Mutating a minibinder against a HalOD1 domain

The target is a HalOD1 output domain-containing protein from Natrialbaceae, possibly just one domain of it.

Target sequence: MSENECNEDASTDLKSFLRQDRAGYDPKTESYYAQYDVENSETLVTTVVRSVAAITGKTPVELDPLYTTIDPDALKQVLDNSRSDSTKQGSVSITFDFASCEITISCDGTMRIEPPDDAPPHRK

Starting binder, 72 residues: SYAEELIRLVRTARKILKVPGSLPILRVDLTRPVKQSTINRIRRMVDRVELKRDKNGFPYLEIHIEKSIYNN

The binder's first helix lays Leu9, Thr12 and Ile16 against a target helix carrying Ala74 and Val78. Binder Lys18 meets target residues 67 to 71, and the binder's first strand pairs with the target's Ser91, Ser93 and Thr95 through backbone hydrogen bonds. All structures and outcomes here are computed, not measured. Each variant is made from the best design so far, called the reference, and compared with it.

1. Q: Binder Ala13, in the first helix, grazes target Val78. What's the verdict on alanine 13 to aspartate? A: Unfavorable: weaker predicted binding. Asp13 presses against Val78 and the binder shifts, pulling its Leu9 and Thr12 off that residue. A carboxylate probably fits poorly against this nonpolar surface.

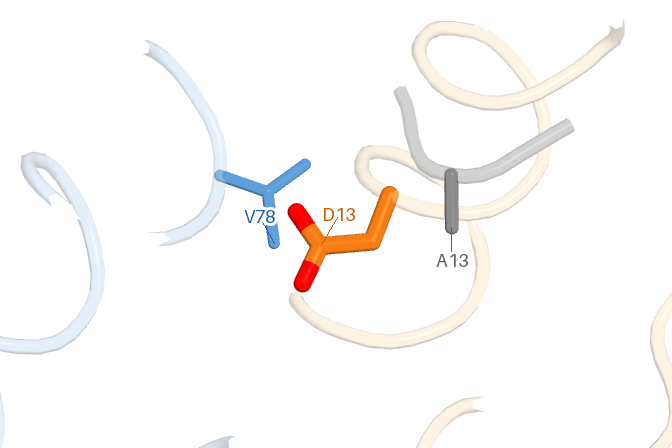
Alanine 13 to aspartate near target Val78, with the old side chain gray, the new one orange and the target blue. Each close-up shows one of several predicted models, with close polar atoms joined by dashes; the text goes by what most predictions agree on, which may be fewer bonds.

2. Q: Binder Arg32, in a loop, has no lasting target contact. How does arginine 32 to asparagine affect the bound state? A: It is predicted to be stabilised, and this variant becomes the reference. Asn32 makes no lasting contact either. Binder Ser22 gains a backbone hydrogen bond to target Asp97, while binder Lys18 loses hold of target Thr69. These contacts do not clearly explain the gain.

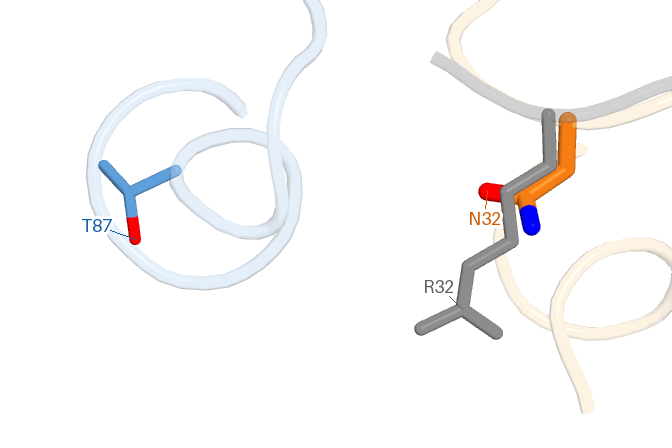
Arginine 32 to asparagine, shown with target Thr87.

3. Q: Binder loop residue Val19 touches target Thr69, and strand residue Pro24 skims target Thr95 and Phe96. Does valine 19 to isoleucine with proline 24 to methionine bind more tightly? A: Yes, the model predicts so, and both mutations enter the reference. Ile19 stays on Thr69, while Met24 reaches target Ile94, which binder Ile16 and Leu26 release. Binder Lys18 regains Thr69 and adds Thr68, and the Ser22 bond disappears. Methionine may suit nonpolar Ile94, but this variant cannot separate the two mutations.

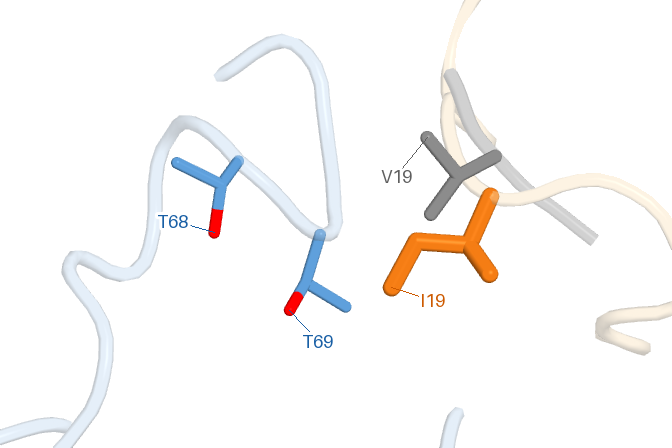
Valine 19 to isoleucine beside target Thr68 and Thr69.

4. Q: Binder Ile19 rests on target Thr69. Does reverting isoleucine 19 to valine damage the interface? A: No, predicted binding holds, and the reference keeps Ile19. Valine touches Thr69 too, which suggests that Met24 supplies the previous gain.

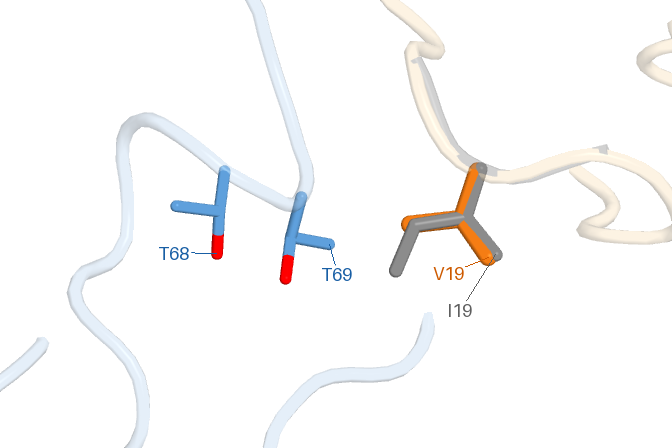
Isoleucine 19 to valine beside target Thr68 and Thr69.

5. Q: Binder Tyr2, at the start of the first helix, touches target Gln89. Is tyrosine 2 to phenylalanine likely to make the binder stickier? A: No, predicted binding is unchanged and the reference stands. Phe2 meets target Lys88 and Gln89, so the hydroxyl seems dispensable.

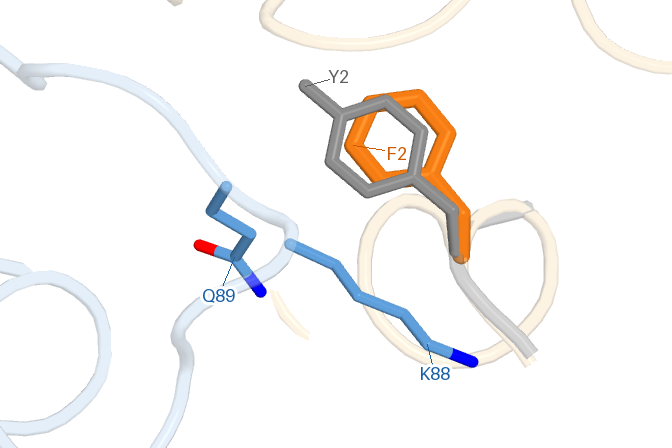
Tyrosine 2 to phenylalanine beside target Lys88 and Gln89.

6. Q: Binder Thr12 contacts target Gln77 and Val78, and binder Asp29 pairs with target Ser91. What's the verdict on threonine 12 to isoleucine with aspartate 29 to glutamate? A: Indifferent: no real change is predicted, so neither is kept. Ile12 adds target Ala74, and Glu29 adds target Gly90. The Ser91 bond survives, as suits a backbone interaction.

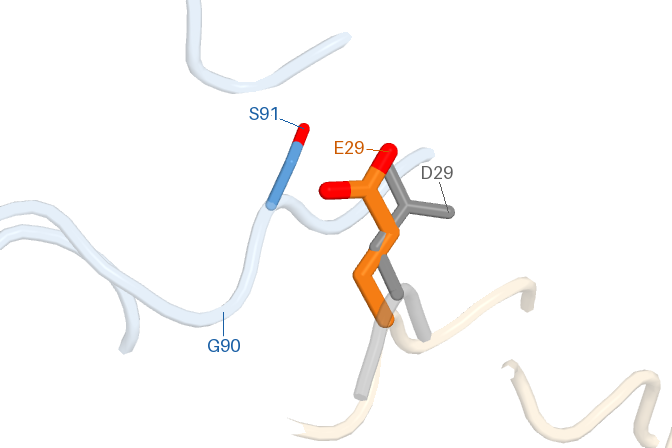
Aspartate 29 to glutamate beside target Gly90 and Ser91.

7. Q: Binder Thr12 leans on target Gln77 and Val78, while strand residue Val28 brushes target Ser91 and Val92. How does threonine 12 to methionine with valine 28 to isoleucine affect the bound state? A: It is unaltered in the prediction, and the reference stays. Met12 trades its partners for target Asn81, and Ile28 settles against Val92. Either both positions are tolerant or the effects cancel.

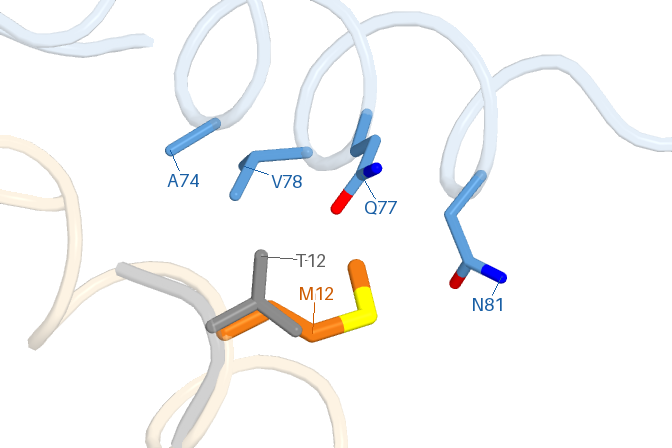
Threonine 12 to methionine with target Ala74, Gln77, Val78 and Asn81.

8. Q: Binder Ile16 sits among target Ile70, Ala74, Leu75 and Val78, with a backbone hydrogen bond to Asp71. Binder Met24 touches target Ile94. Does isoleucine 16 to tyrosine with methionine 24 to glutamine bind more tightly? A: No; predicted binding is far weaker, and both are discarded. Tyr16 retains only Ala74, and Gln24 leaves Ile94 to hydrogen-bond with the backbone of target Thr69. Binder Lys18 loses its bonds to target Tyr67 and Thr69. Tyrosine may be too bulky and glutamine too polar for this hydrophobic patch, though neither is tested alone.

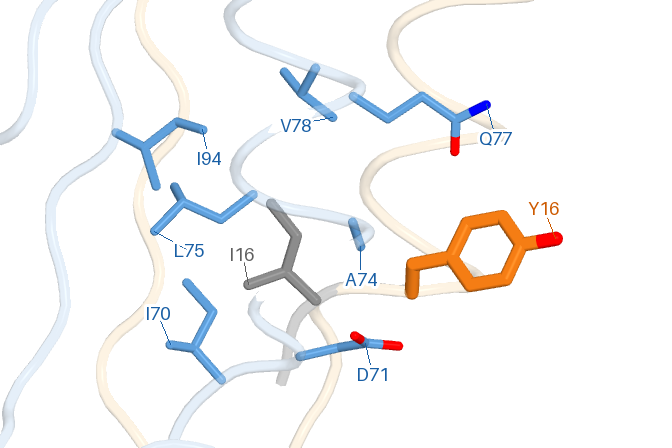
Isoleucine 16 to tyrosine with target Ile70, Asp71, Ala74, Leu75, Gln77, Val78 and Ile94.

9. Q: Binder Ile25 pairs with target Thr95 across the strands. Does isoleucine 25 to glutamine damage the interface? A: No, binding is expected to hold, leaving the reference as it is. Gln25 makes the same hydrogen bond, which uses backbone atoms and probably asks little of the side chain.

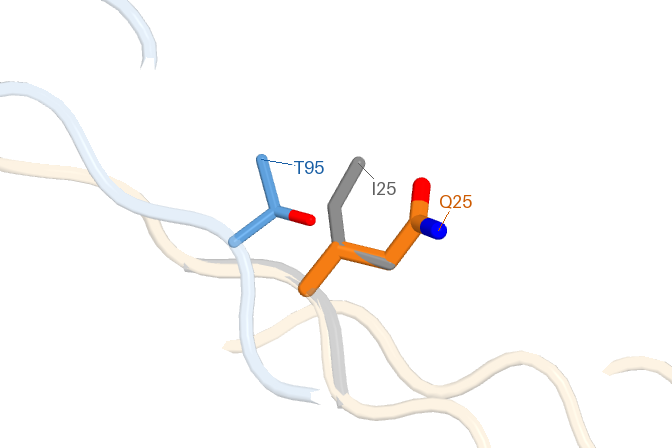
Isoleucine 25 to glutamine beside target Thr95.

10. Q: Binder strand residue Leu23 only skims target Thr95, Phe96 and Asp97. Is leucine 23 to lysine likely to make the binder stickier? A: No, the prediction is unchanged, as is the reference. Lys23 remains just as loosely associated, apparently forming no useful salt bridge with Asp97.

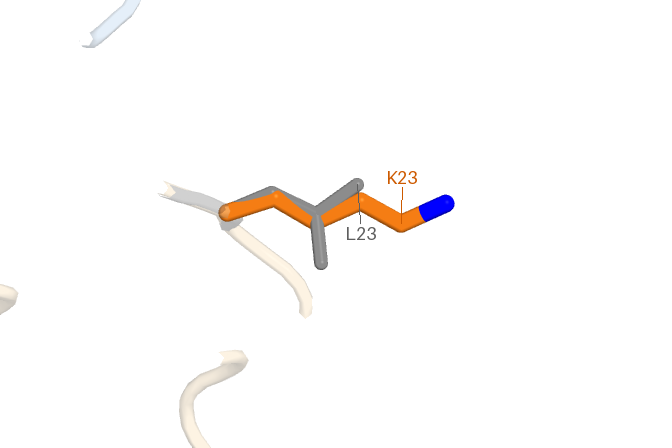
Leucine 23 to lysine, with no target residue close enough to draw.

11. Q: Binder strand residue Leu26 lightly touches target Val78, Val92, Ser93 and Ile94. What's the verdict on leucine 26 to alanine? A: Indifferent: predicted binding is similar, and Leu26 stays. Ala26 grazes just Ser93 and Ile94, while binder Ile16 picks up Ile94 and binder Thr12 reaches target Ala74. These neighbours may compensate for the lost bulk.

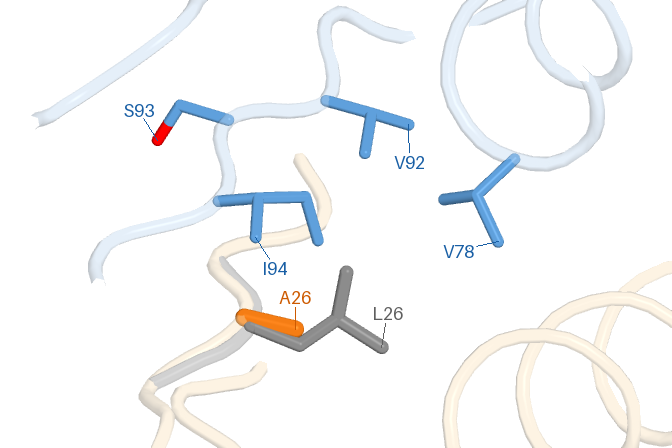
Leucine 26 to alanine with target Val78, Val92, Ser93 and Ile94.

12. Q: Binder Leu26 lies loosely along the target strand, and binder Arg27 pairs with target Ser93. How does leucine 26 to methionine with arginine 27 to tyrosine affect the bound state? A: It is modelled as unaltered, so neither is adopted. Met26 engages target Val92 and Ile94, and Tyr27 preserves the backbone bond. The added packing brings no evident return.

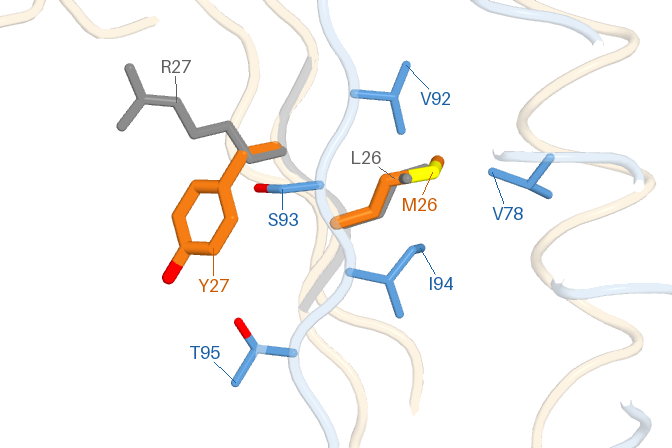
Leucine 26 to methionine and arginine 27 to tyrosine with target Val78, Val92, Ser93, Ile94 and Thr95.

13. Q: Binder Ile19 lies against target Thr69. Does isoleucine 19 to lysine bind more tightly? A: No, predicted binding is essentially unchanged, and the reference remains. Lys19 forms a backbone hydrogen bond with Thr69, while binder Lys18 loses packing against target Thr68 and Thr69. This loop position seems to accept charged and nonpolar side chains alike.

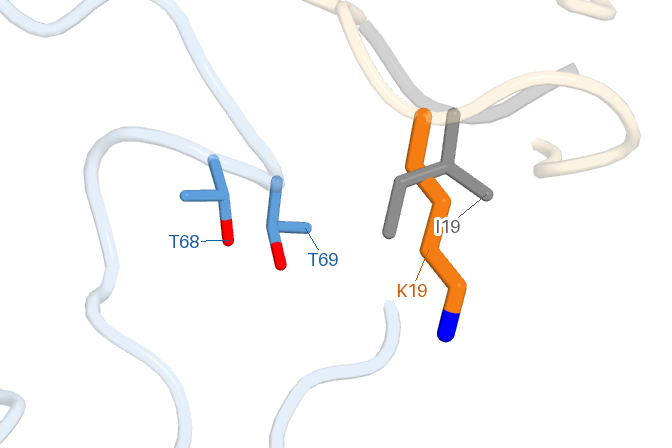
Isoleucine 19 to lysine beside target Thr68 and Thr69.

14. Q: Binder loop residue Leu17 brushes target Thr69 and Ile70. Does leucine 17 to methionine damage the interface? A: No, computed binding holds, and the reference keeps leucine. Met17 reaches target Ile70 and Phe96, perhaps merely exchanging one adequate nonpolar fit for another.

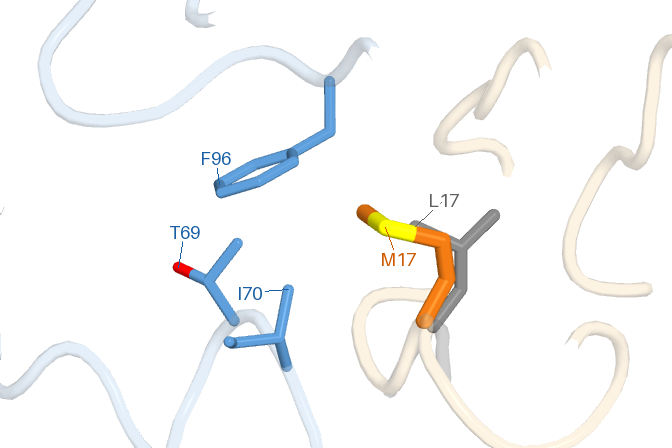
Leucine 17 to methionine with target Thr69, Ile70 and Phe96.

15. Q: Binder Leu23 skims target Thr95 to Asp97, and binder Ile25 pairs with Thr95. Is leucine 23 to serine with isoleucine 25 to leucine likely to make the binder stickier? A: No, the model finds it about the same, and neither is retained. Ser23 stays peripheral and Leu25 keeps the backbone bond, again suggesting that these side chains matter little.

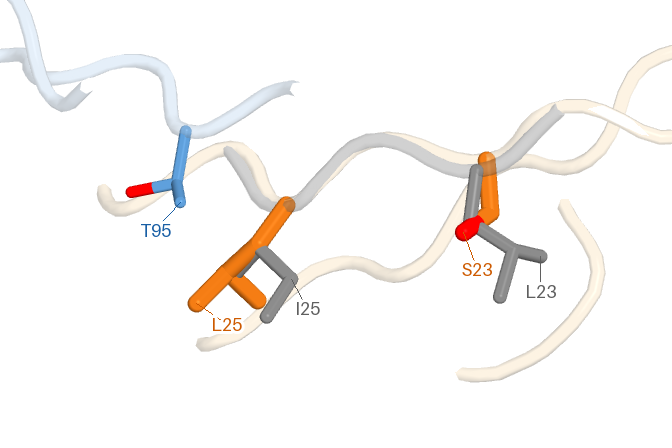
Leucine 23 to serine and isoleucine 25 to leucine near target Thr95.

16. Q: Binder Ala13 and Leu26 both graze target Val78, with Leu26 also skimming Val92 to Ile94. What's the verdict on alanine 13 to leucine with leucine 26 to valine? A: Indifferent: no real change is predicted, and the reference stands. Leu13 contacts Val78 and Ile94, and Val26 contacts Ile94. Since leucine fits here, aspartate's trouble at position 13 is probably charge rather than size.

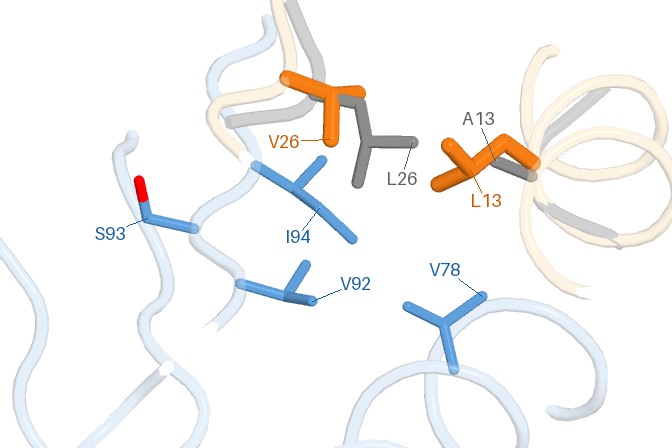
Alanine 13 to leucine and leucine 26 to valine with target Val78, Val92, Ser93 and Ile94.

The best design is variant 3, carrying arginine 32 to asparagine, valine 19 to isoleucine and proline 24 to methionine. Its interface is confidently modelled, and its predicted binding is far better than the starting design's.

Final binder: SYAEELIRLVRTARKILKIPGSLMILRVDLTNPVKQSTINRIRRMVDRVELKRDKNGFPYLEIHIEKSIYNN

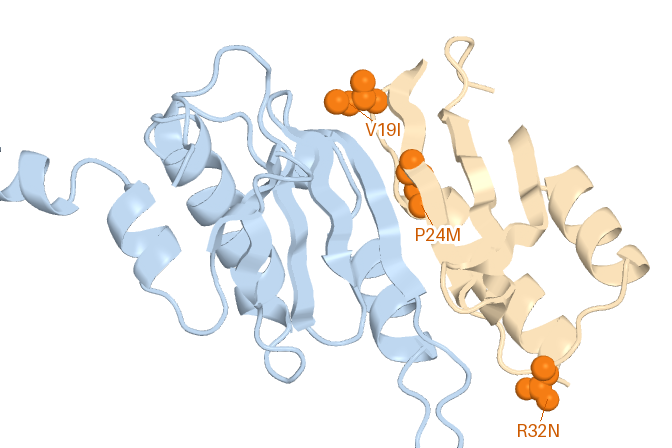
The final complex, with the target pale blue, the binder pale orange and the side chains that differ from the start as orange spheres.

Against this target, the predictions favor aliphatic side chains on the hydrophobic patch: isoleucine at binder position 16 among target Ile70, Ala74, Leu75 and Val78, and methionine at 24 against target Ile94. Binder Leu9 and Thr12 also cover Val78, and Lys18 holds the target's 67 to 71 stretch, though Leu9 and Lys18 are never mutated. Asparagine is preferred to arginine at binder position 32, for unclear reasons.

Binder positions 25, 27 and 29 pair with the target strand through their backbones and accept the side chains tried, as do the more loosely engaged positions 19, 23 and 26. Extra contacts alone do not ensure a predicted gain. The models argue against aspartate at binder position 13, and most strongly against combining a bulky tyrosine at 16 with a polar glutamine at 24.